Fitting a minibinder to very short patch repair endonuclease

A protein surface that mixes exposed hydrophobic side chains with arginines poses a double problem: a partner has to cover the greasy patches without cutting the charges off from water or other polar groups. The target here, very short patch repair endonuclease from Actinomycetes, presented such a surface to a helical minibinder of 85 residues. Every structure and outcome below was computed, and none was measured.

Target sequence: MKRDPQVTSKIMSAVRHTGTRPEMALRRELHKRGLRFRVSTNLFGKPDIVFGPARVACFVDGDRWHGNGWRTRGYKSFEEEFRHANSDFWMKKISRNMRRDAQVTQALTSEGWKVIRVWASDVERDVVSAADRVELAVRGRREDIGR

Starting binder sequence: SKEEKAKRELREIIIELVEEVSGDEEVIERVLSKTYKELIKVAKAIIKILIEYMKENGVDGFFAKFVKKFIDFLKKNGISTDFLN

Predicted starting complex, target first:
Amino acid sequence: MKRDPQVTSKIMSAVRHTGTRPEMALRRELHKRGLRFRVSTNLFGKPDIVFGPARVACFVDGDRWHGNGWRTRGYKSFEEEFRHANSDFWMKKISRNMRRDAQVTQALTSEGWKVIRVWASDVERDVVSAADRVELAVRGRREDIGR
Amino acid sequence: SKEEKAKRELREIIIELVEEVSGDEEVIERVLSKTYKELIKVAKAIIKILIEYMKENGVDGFFAKFVKKFIDFLKKNGISTDFLN
């Protein structure tokens, strides 16, 4: 069904611009530490934060969209989370994303990238620890790459 | 909880709309990560966008359905609709 592109854009903008995003909190912490990175790249999988010289790619994964919703809600497994939900739709979408996440990580790693994946919930709880993981990876890669 | 059930309901309405107009996976991910207060703000913004669109362009049954869904949700959950005045 055709939709007016301008009203569609306004709807999408309302979603994008409401609320604080965990990836923004992590970016601010990394910036405060003096680390330089890019956030809009053509790199496969479109990582949220990219350190080109160090070849570190960081993803901030939404827990429910990327398969961690069961852990944060106290279930025993991904499948148990949806046992009481009457929606195969969500299970299929999330399962596809989990497979894509694995493919992206494997592809980037095989091309020499260090891939860091952090859960959005972990960033919200303790952005300092999430930033520590990223900084450690960047510092380690800079020493290796400085050859 | 009652709030967690309401949050899930509202999230589903917003995602249904996003899928029908665009299907942009990044936007869907952002909806999934929002708090209940943020989802309410999104719903109110969307209602105003859709009402203004239909004032300018005539009633659209698809958008009218979503306006009704959002307003019914707000009323059912005791959330003021004064922003429409």

Each round made one mutation in the working design, meaning the best binder so far.

Round 1 tried E19Q, and predicted binding was equivalent to that of the starting design. In the binder's first helix, E19 had only grazed target F89 and K93, whereas the uncharged glutamine rested against target W90. The new contact brought no evident benefit, so E19 stayed.

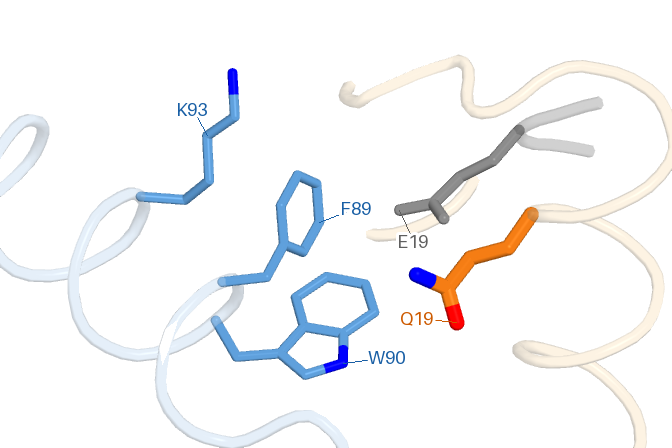
E19Q is shown with the old side chain in gray, the new one in orange and target F89, W90 and K93 in blue. Only one of the repeated predictions is pictured each time, with dashes for its possible hydrogen bonds; a bond that most other predictions lack is treated as absent in the text.

In round 2, K41R was a probable wash. Lysine and arginine at this third-helix position both lay against target T18, and binder L32 picked up a contact with target R64. The swap preserved both charge and partner, and it was not kept.

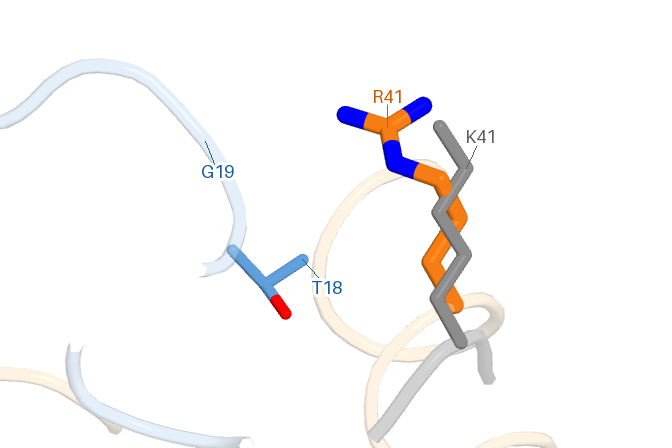
K41R is shown beside target T18 and G19.

After L32R in round 3, the binder was expected to match the working design in affinity. Leucine in the second helix had leaned on target W65, but arginine found no stable partner. Binder I15 and I28 lost their contacts with target tryptophans, while binder R11 moved away from the like charge of target R64. Relief and loss may have cancelled, and leucine remained.

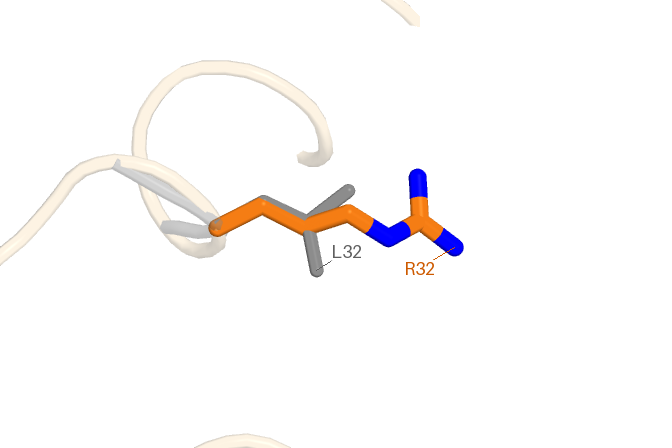
L32R is shown with the old binder laid onto the new pose.

Round 4 tested K41N, which came out level with the working design in the prediction. The shorter, neutral asparagine gave up lysine's contact with target T18, suggesting that this contact contributed little. K41 was retained.

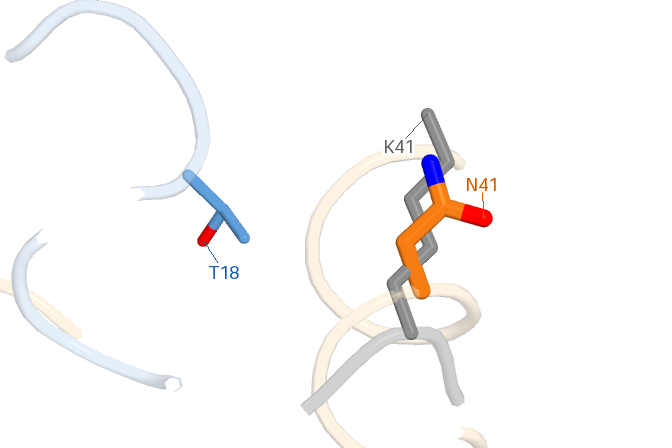
K41N is shown beside target T18.

In round 5, I14L was expected to make binding neither stronger nor weaker. The first-helix isoleucine had just brushed target V15, and leucine made no lasting contact. Binder I49 also lost touch with target I11. The mutation was set aside.

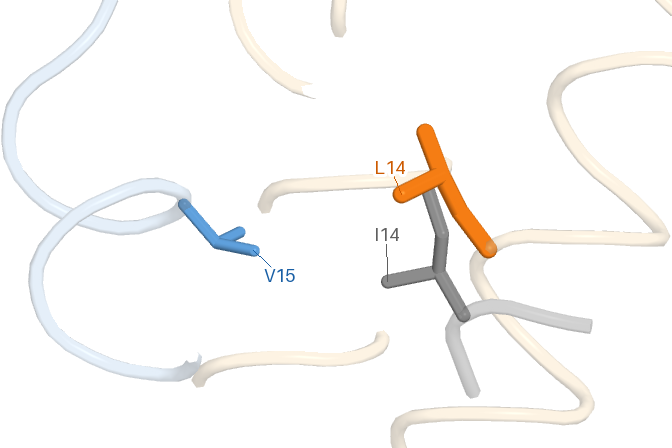
I14L is shown beside target V15.

The predicted effect of A45G in round 6 was unchanged binding. Removing the methyl group from this third-helix position ended a marginal contact with target A14, and binder E38 lost its hydrogen bond to the backbone of target T20. Neither seemed essential, and alanine stayed.

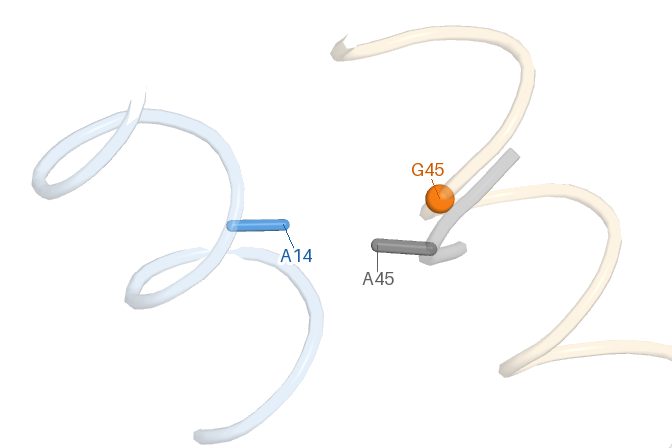
A45G is shown beside target A14.

Round 7 compared F62Y with the working design, and the two were predicted to be equivalent. Either ring at this fourth-helix position lay against target R3, which also gained a salt bridge from binder E20 in the mutant. The extra charge pair gave no apparent advantage, and F62 remained.

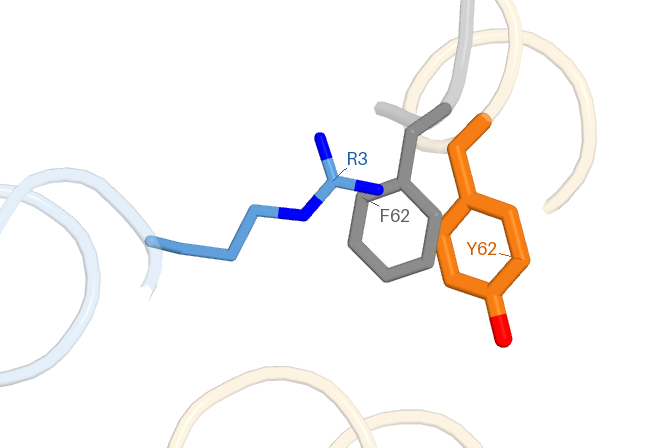
F62Y is shown beside target R3.

In round 8, K34M was a probable improvement. From the loop between the second and third helices, lysine had touched target V15 and hydrogen bonded to the backbone of target V15 and T18. Methionine gave up those bonds and nestled against both residues. Partly burying a charge costs favorable interactions with water, so a flexible nonpolar chain may have suited this spot better. K34M entered the working design.

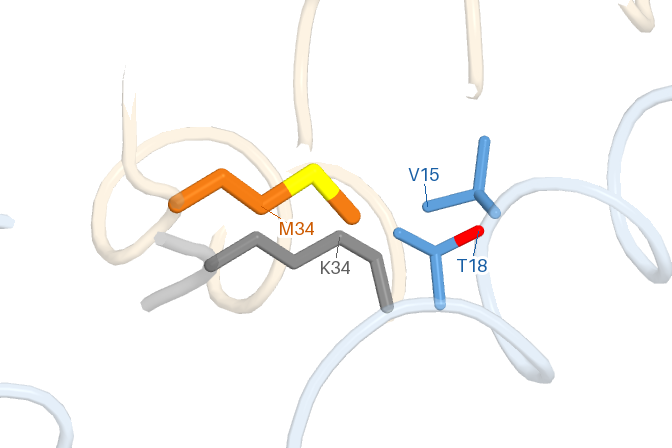
K34M is shown beside target V15 and T18.

After Y53M in round 9, predicted affinity was on a par with the new working design. The third-helix tyrosine had covered target D4 and V7, while methionine reached only V7. The ring appeared dispensable, but with nothing gained, Y53 stayed.

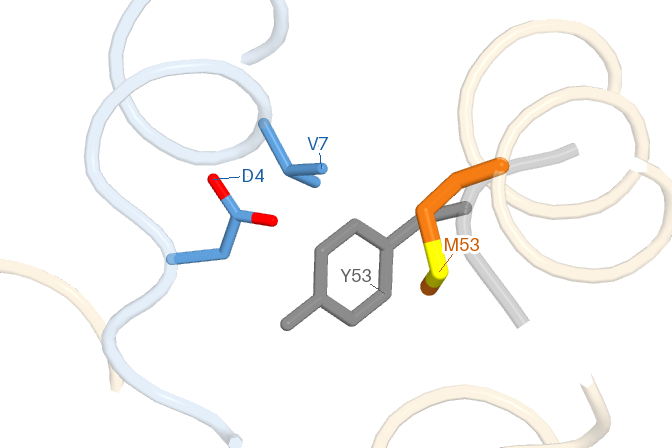
Y53M is shown beside target D4 and V7.

Round 10 tested L32I, which was modelled as level with the working design. Leucine had contacted only target W65, whereas its branched isomer reached target R64, W65 and W90. Touching more residues did not by itself make a better design, and the mutation was dropped.

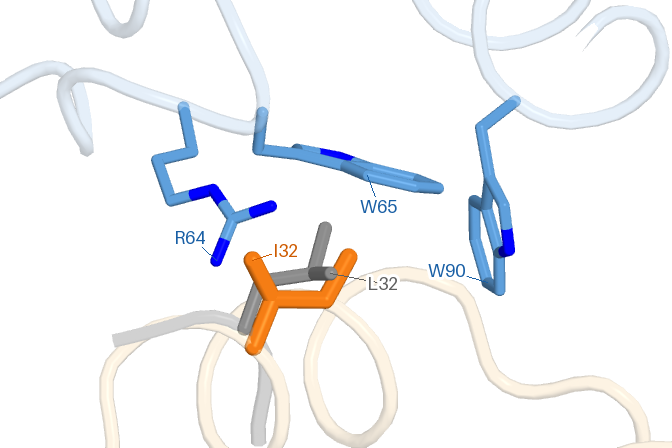
L32I is shown with target R64, W65 and W90.

In round 11, L32Y was expected to strengthen binding. In place of leucine's contact with target W65, tyrosine lay against target R64 and R73 and hydrogen bonded to R73. The pose shifted, bringing binder R8 onto target R73 and G74 and letting binder R11 bond to the backbone of target T72. Hydrogen bonds from binder E29 to target H66 and from binder R30 to the backbone of target R16 were lost.

An aromatic ring with a polar tip can offer arginine both a flat face and a hydrogen bond acceptor, which may have favored this arrangement. The working design became K34M+L32Y.

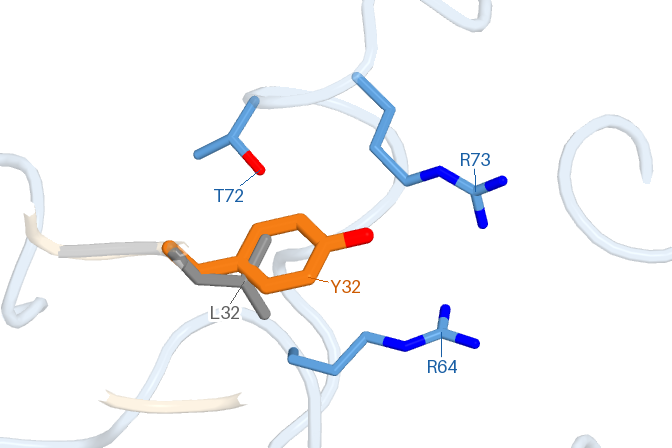
L32Y is shown with target R64, T72 and R73, with the old binder laid onto the new pose.

The predicted effect of D24Y in round 12 was much weaker binding. Aspartate, in the loop after the first helix, had formed a salt bridge with target R16, whereas tyrosine only skimmed target M12 and R16. Binder E29 also lost its hold on target R64. New salt bridges from binder E19 to target R64 and from binder E26 to target R16 did not compensate, suggesting that a small acid fitted this loop particularly well. D24 was kept.

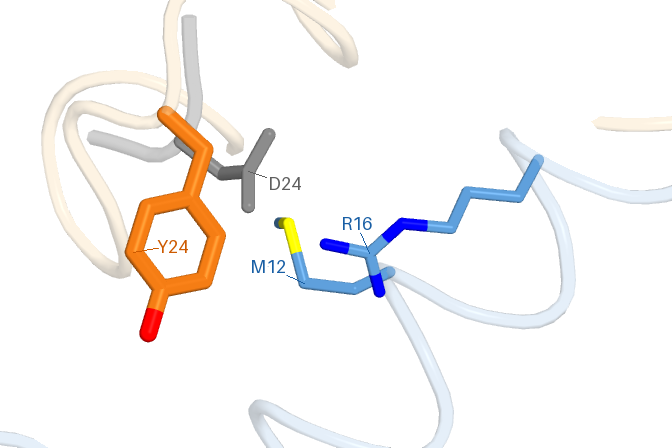
D24Y is shown beside target M12 and R16.

Round 13 set F62K against the working design, and the prediction was worse. Phenylalanine had rested on target R3, but lysine hardly reached it, plausibly because both are positive. Binder E20 and D60 formed salt bridges with that arginine, while binder I28 lost contact with target R64 and binder Y32 lost its hydrogen bond to target R73. The mutation was discarded.

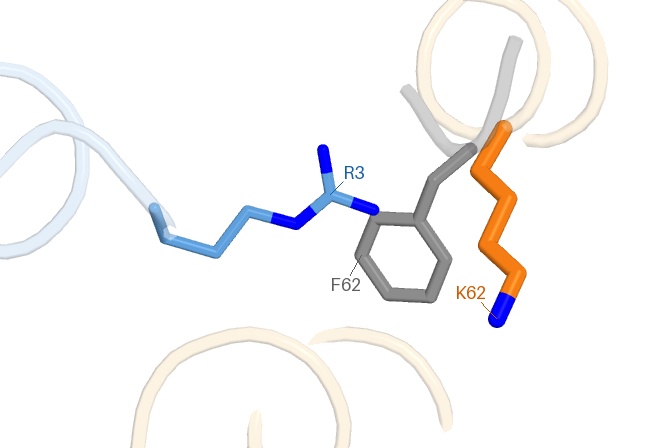
F62K is shown beside target R3.

In round 14, Y32F was a probable impairment. Without the hydroxyl, the ring left target R73 and settled against target R64, W65, W90 and I94. Binder R8 let go of target T72 and R73, binder K7 lost a salt bridge with target E124, and binder K7 and R11 came near the like charge of target R64. The hydroxyl therefore seemed to help select the pose, and tyrosine stayed.

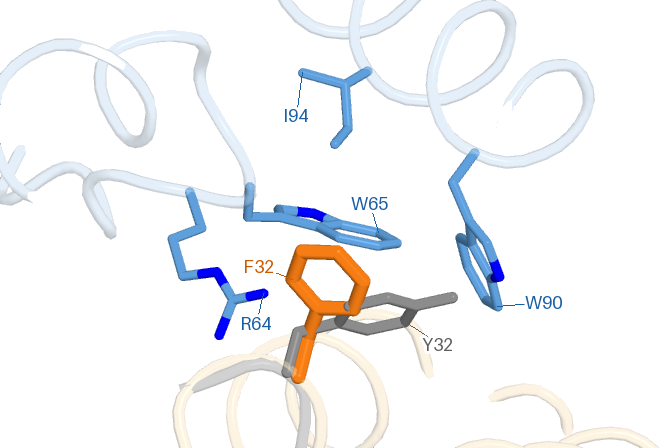
Y32F is shown with target R64, W65, W90 and I94, with the old binder laid onto the new pose.

After Y32W in round 15, the binder was expected to lose affinity relative to the working design. Tryptophan abandoned target R73 for the same four residues that phenylalanine had touched, again leaving binder K7 and R11 near target R64. Aromatic bulk alone apparently could not replace tyrosine, which was retained.

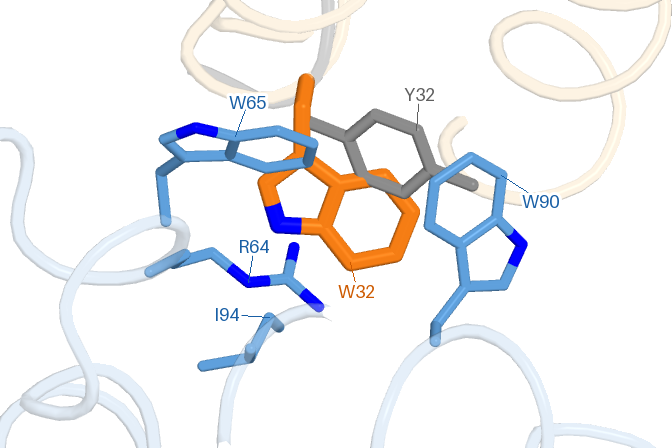
Y32W is shown with target R64, W65, W90 and I94, with the old binder laid onto the new pose.

Round 16 tested F66I, which was predicted to fall behind the working design. Neither residue at this fourth-helix position had a steady partner on the target, so direct contacts did not explain the result. Binder E20 gained a salt bridge with target R3, but binder R8 and E29 lost hydrogen bonds to the target backbone. Altered packing within the binder was one possible cause. F66 stayed.

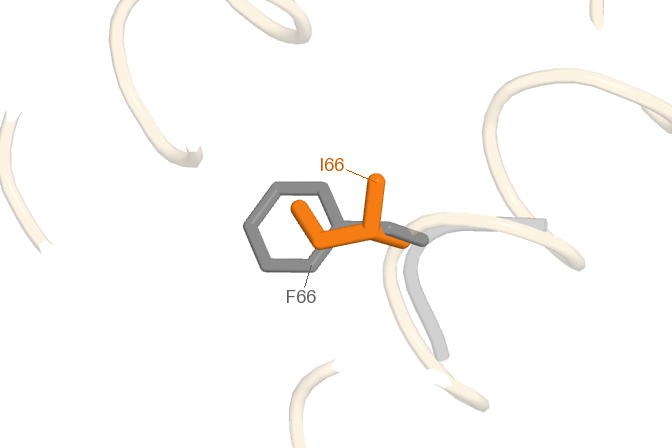
F66I is shown with no target residue close enough to be drawn.

In round 17, F62Y was tried again, and it was expected to make binding much weaker. Both rings still lay against target R3, so the local contact offered no explanation. Elsewhere, new polar contacts formed, including a hydrogen bond from binder Y32 to target R64, but binder I28 and E29 lost contacts with that arginine and binder R8 lost its bond to target T72. A mutation that had been neutral in the starting design was thus rejected in the K34M+L32Y background.

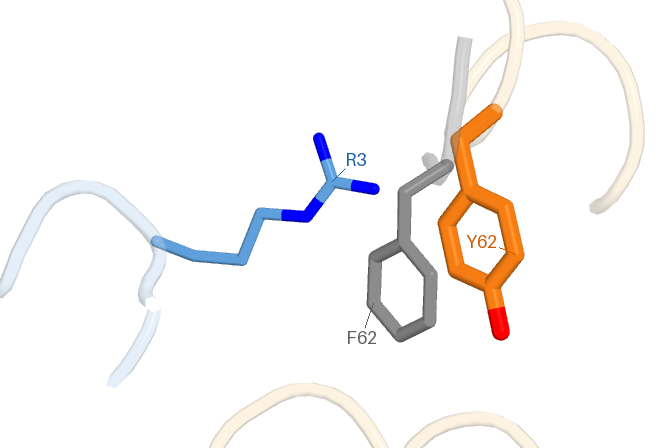
F62Y is shown beside target R3.

The predicted effect of I46D in round 18 was stronger binding. The third-helix isoleucine had sat against target I11, whereas aspartate only grazed target I11 and A14. Binder V21 now reached target I11, and binder S33 met target A120. On the other hand, binder K7 lost its salt bridge with target E124, binder E38 approached that like charge, and binder Y32 lost its hydrogen bond to target R73. The binder may have settled more comfortably overall, but the contacts gave no clear explanation. I46D was kept.

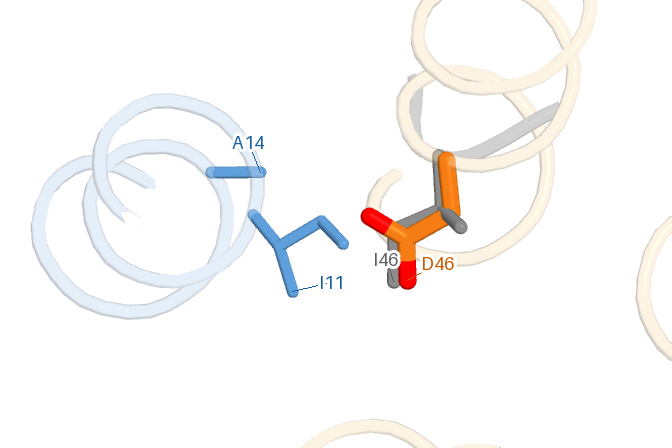
I46D is shown beside target I11 and A14.

The best design overall was K34M+L32Y+I46D. It was predicted to be far better than the start, and its interface was modelled with confidence.

Final binder sequence: SKEEKAKRELREIIIELVEEVSGDEEVIERVYSMTYKELIKVAKADIKILIEYMKENGVDGFFAKFVKKFIDFLKKNGISTDFLN

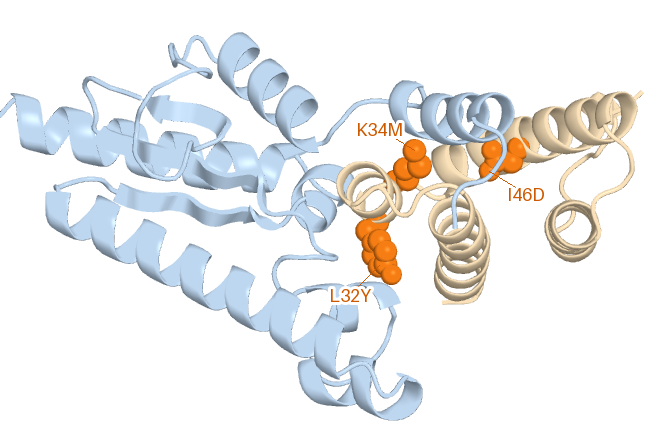
The final complex is shown with the target in pale blue, the binder in pale orange and the side chains of K34M+L32Y+I46D as orange spheres.

Taken together, the predictions favored a nonpolar face against the target helix bearing V7, I11, M12 and V15. Binder L17, V18, V21, V27, V31, V42, I49 and F63 supplied it, with methionine preferred over lysine at position 34. Binder E25, I28 and E29 held the target loop around R64 and W65. Beside them, position 32 did best as tyrosine lying against target R64 and R73, although its hydrogen bond did not survive in the best design. Acids met the target's arginines: binder D24 paired with R16, E12 with R73, and E20 and D60 with R3. Of these acids, only D24 was tested by mutation.

The predictions also favored phenylalanine at binder positions 62 and 66 and, for less clear reasons, aspartate at 46. They argued against a bulky neutral ring at 24, phenylalanine or tryptophan in place of Y32, isoleucine at 66, and lysine or tyrosine at 62 once M34 and Y32 were present. The substitutions tried at binder positions 14, 19, 41, 45 and 53 made little predicted difference.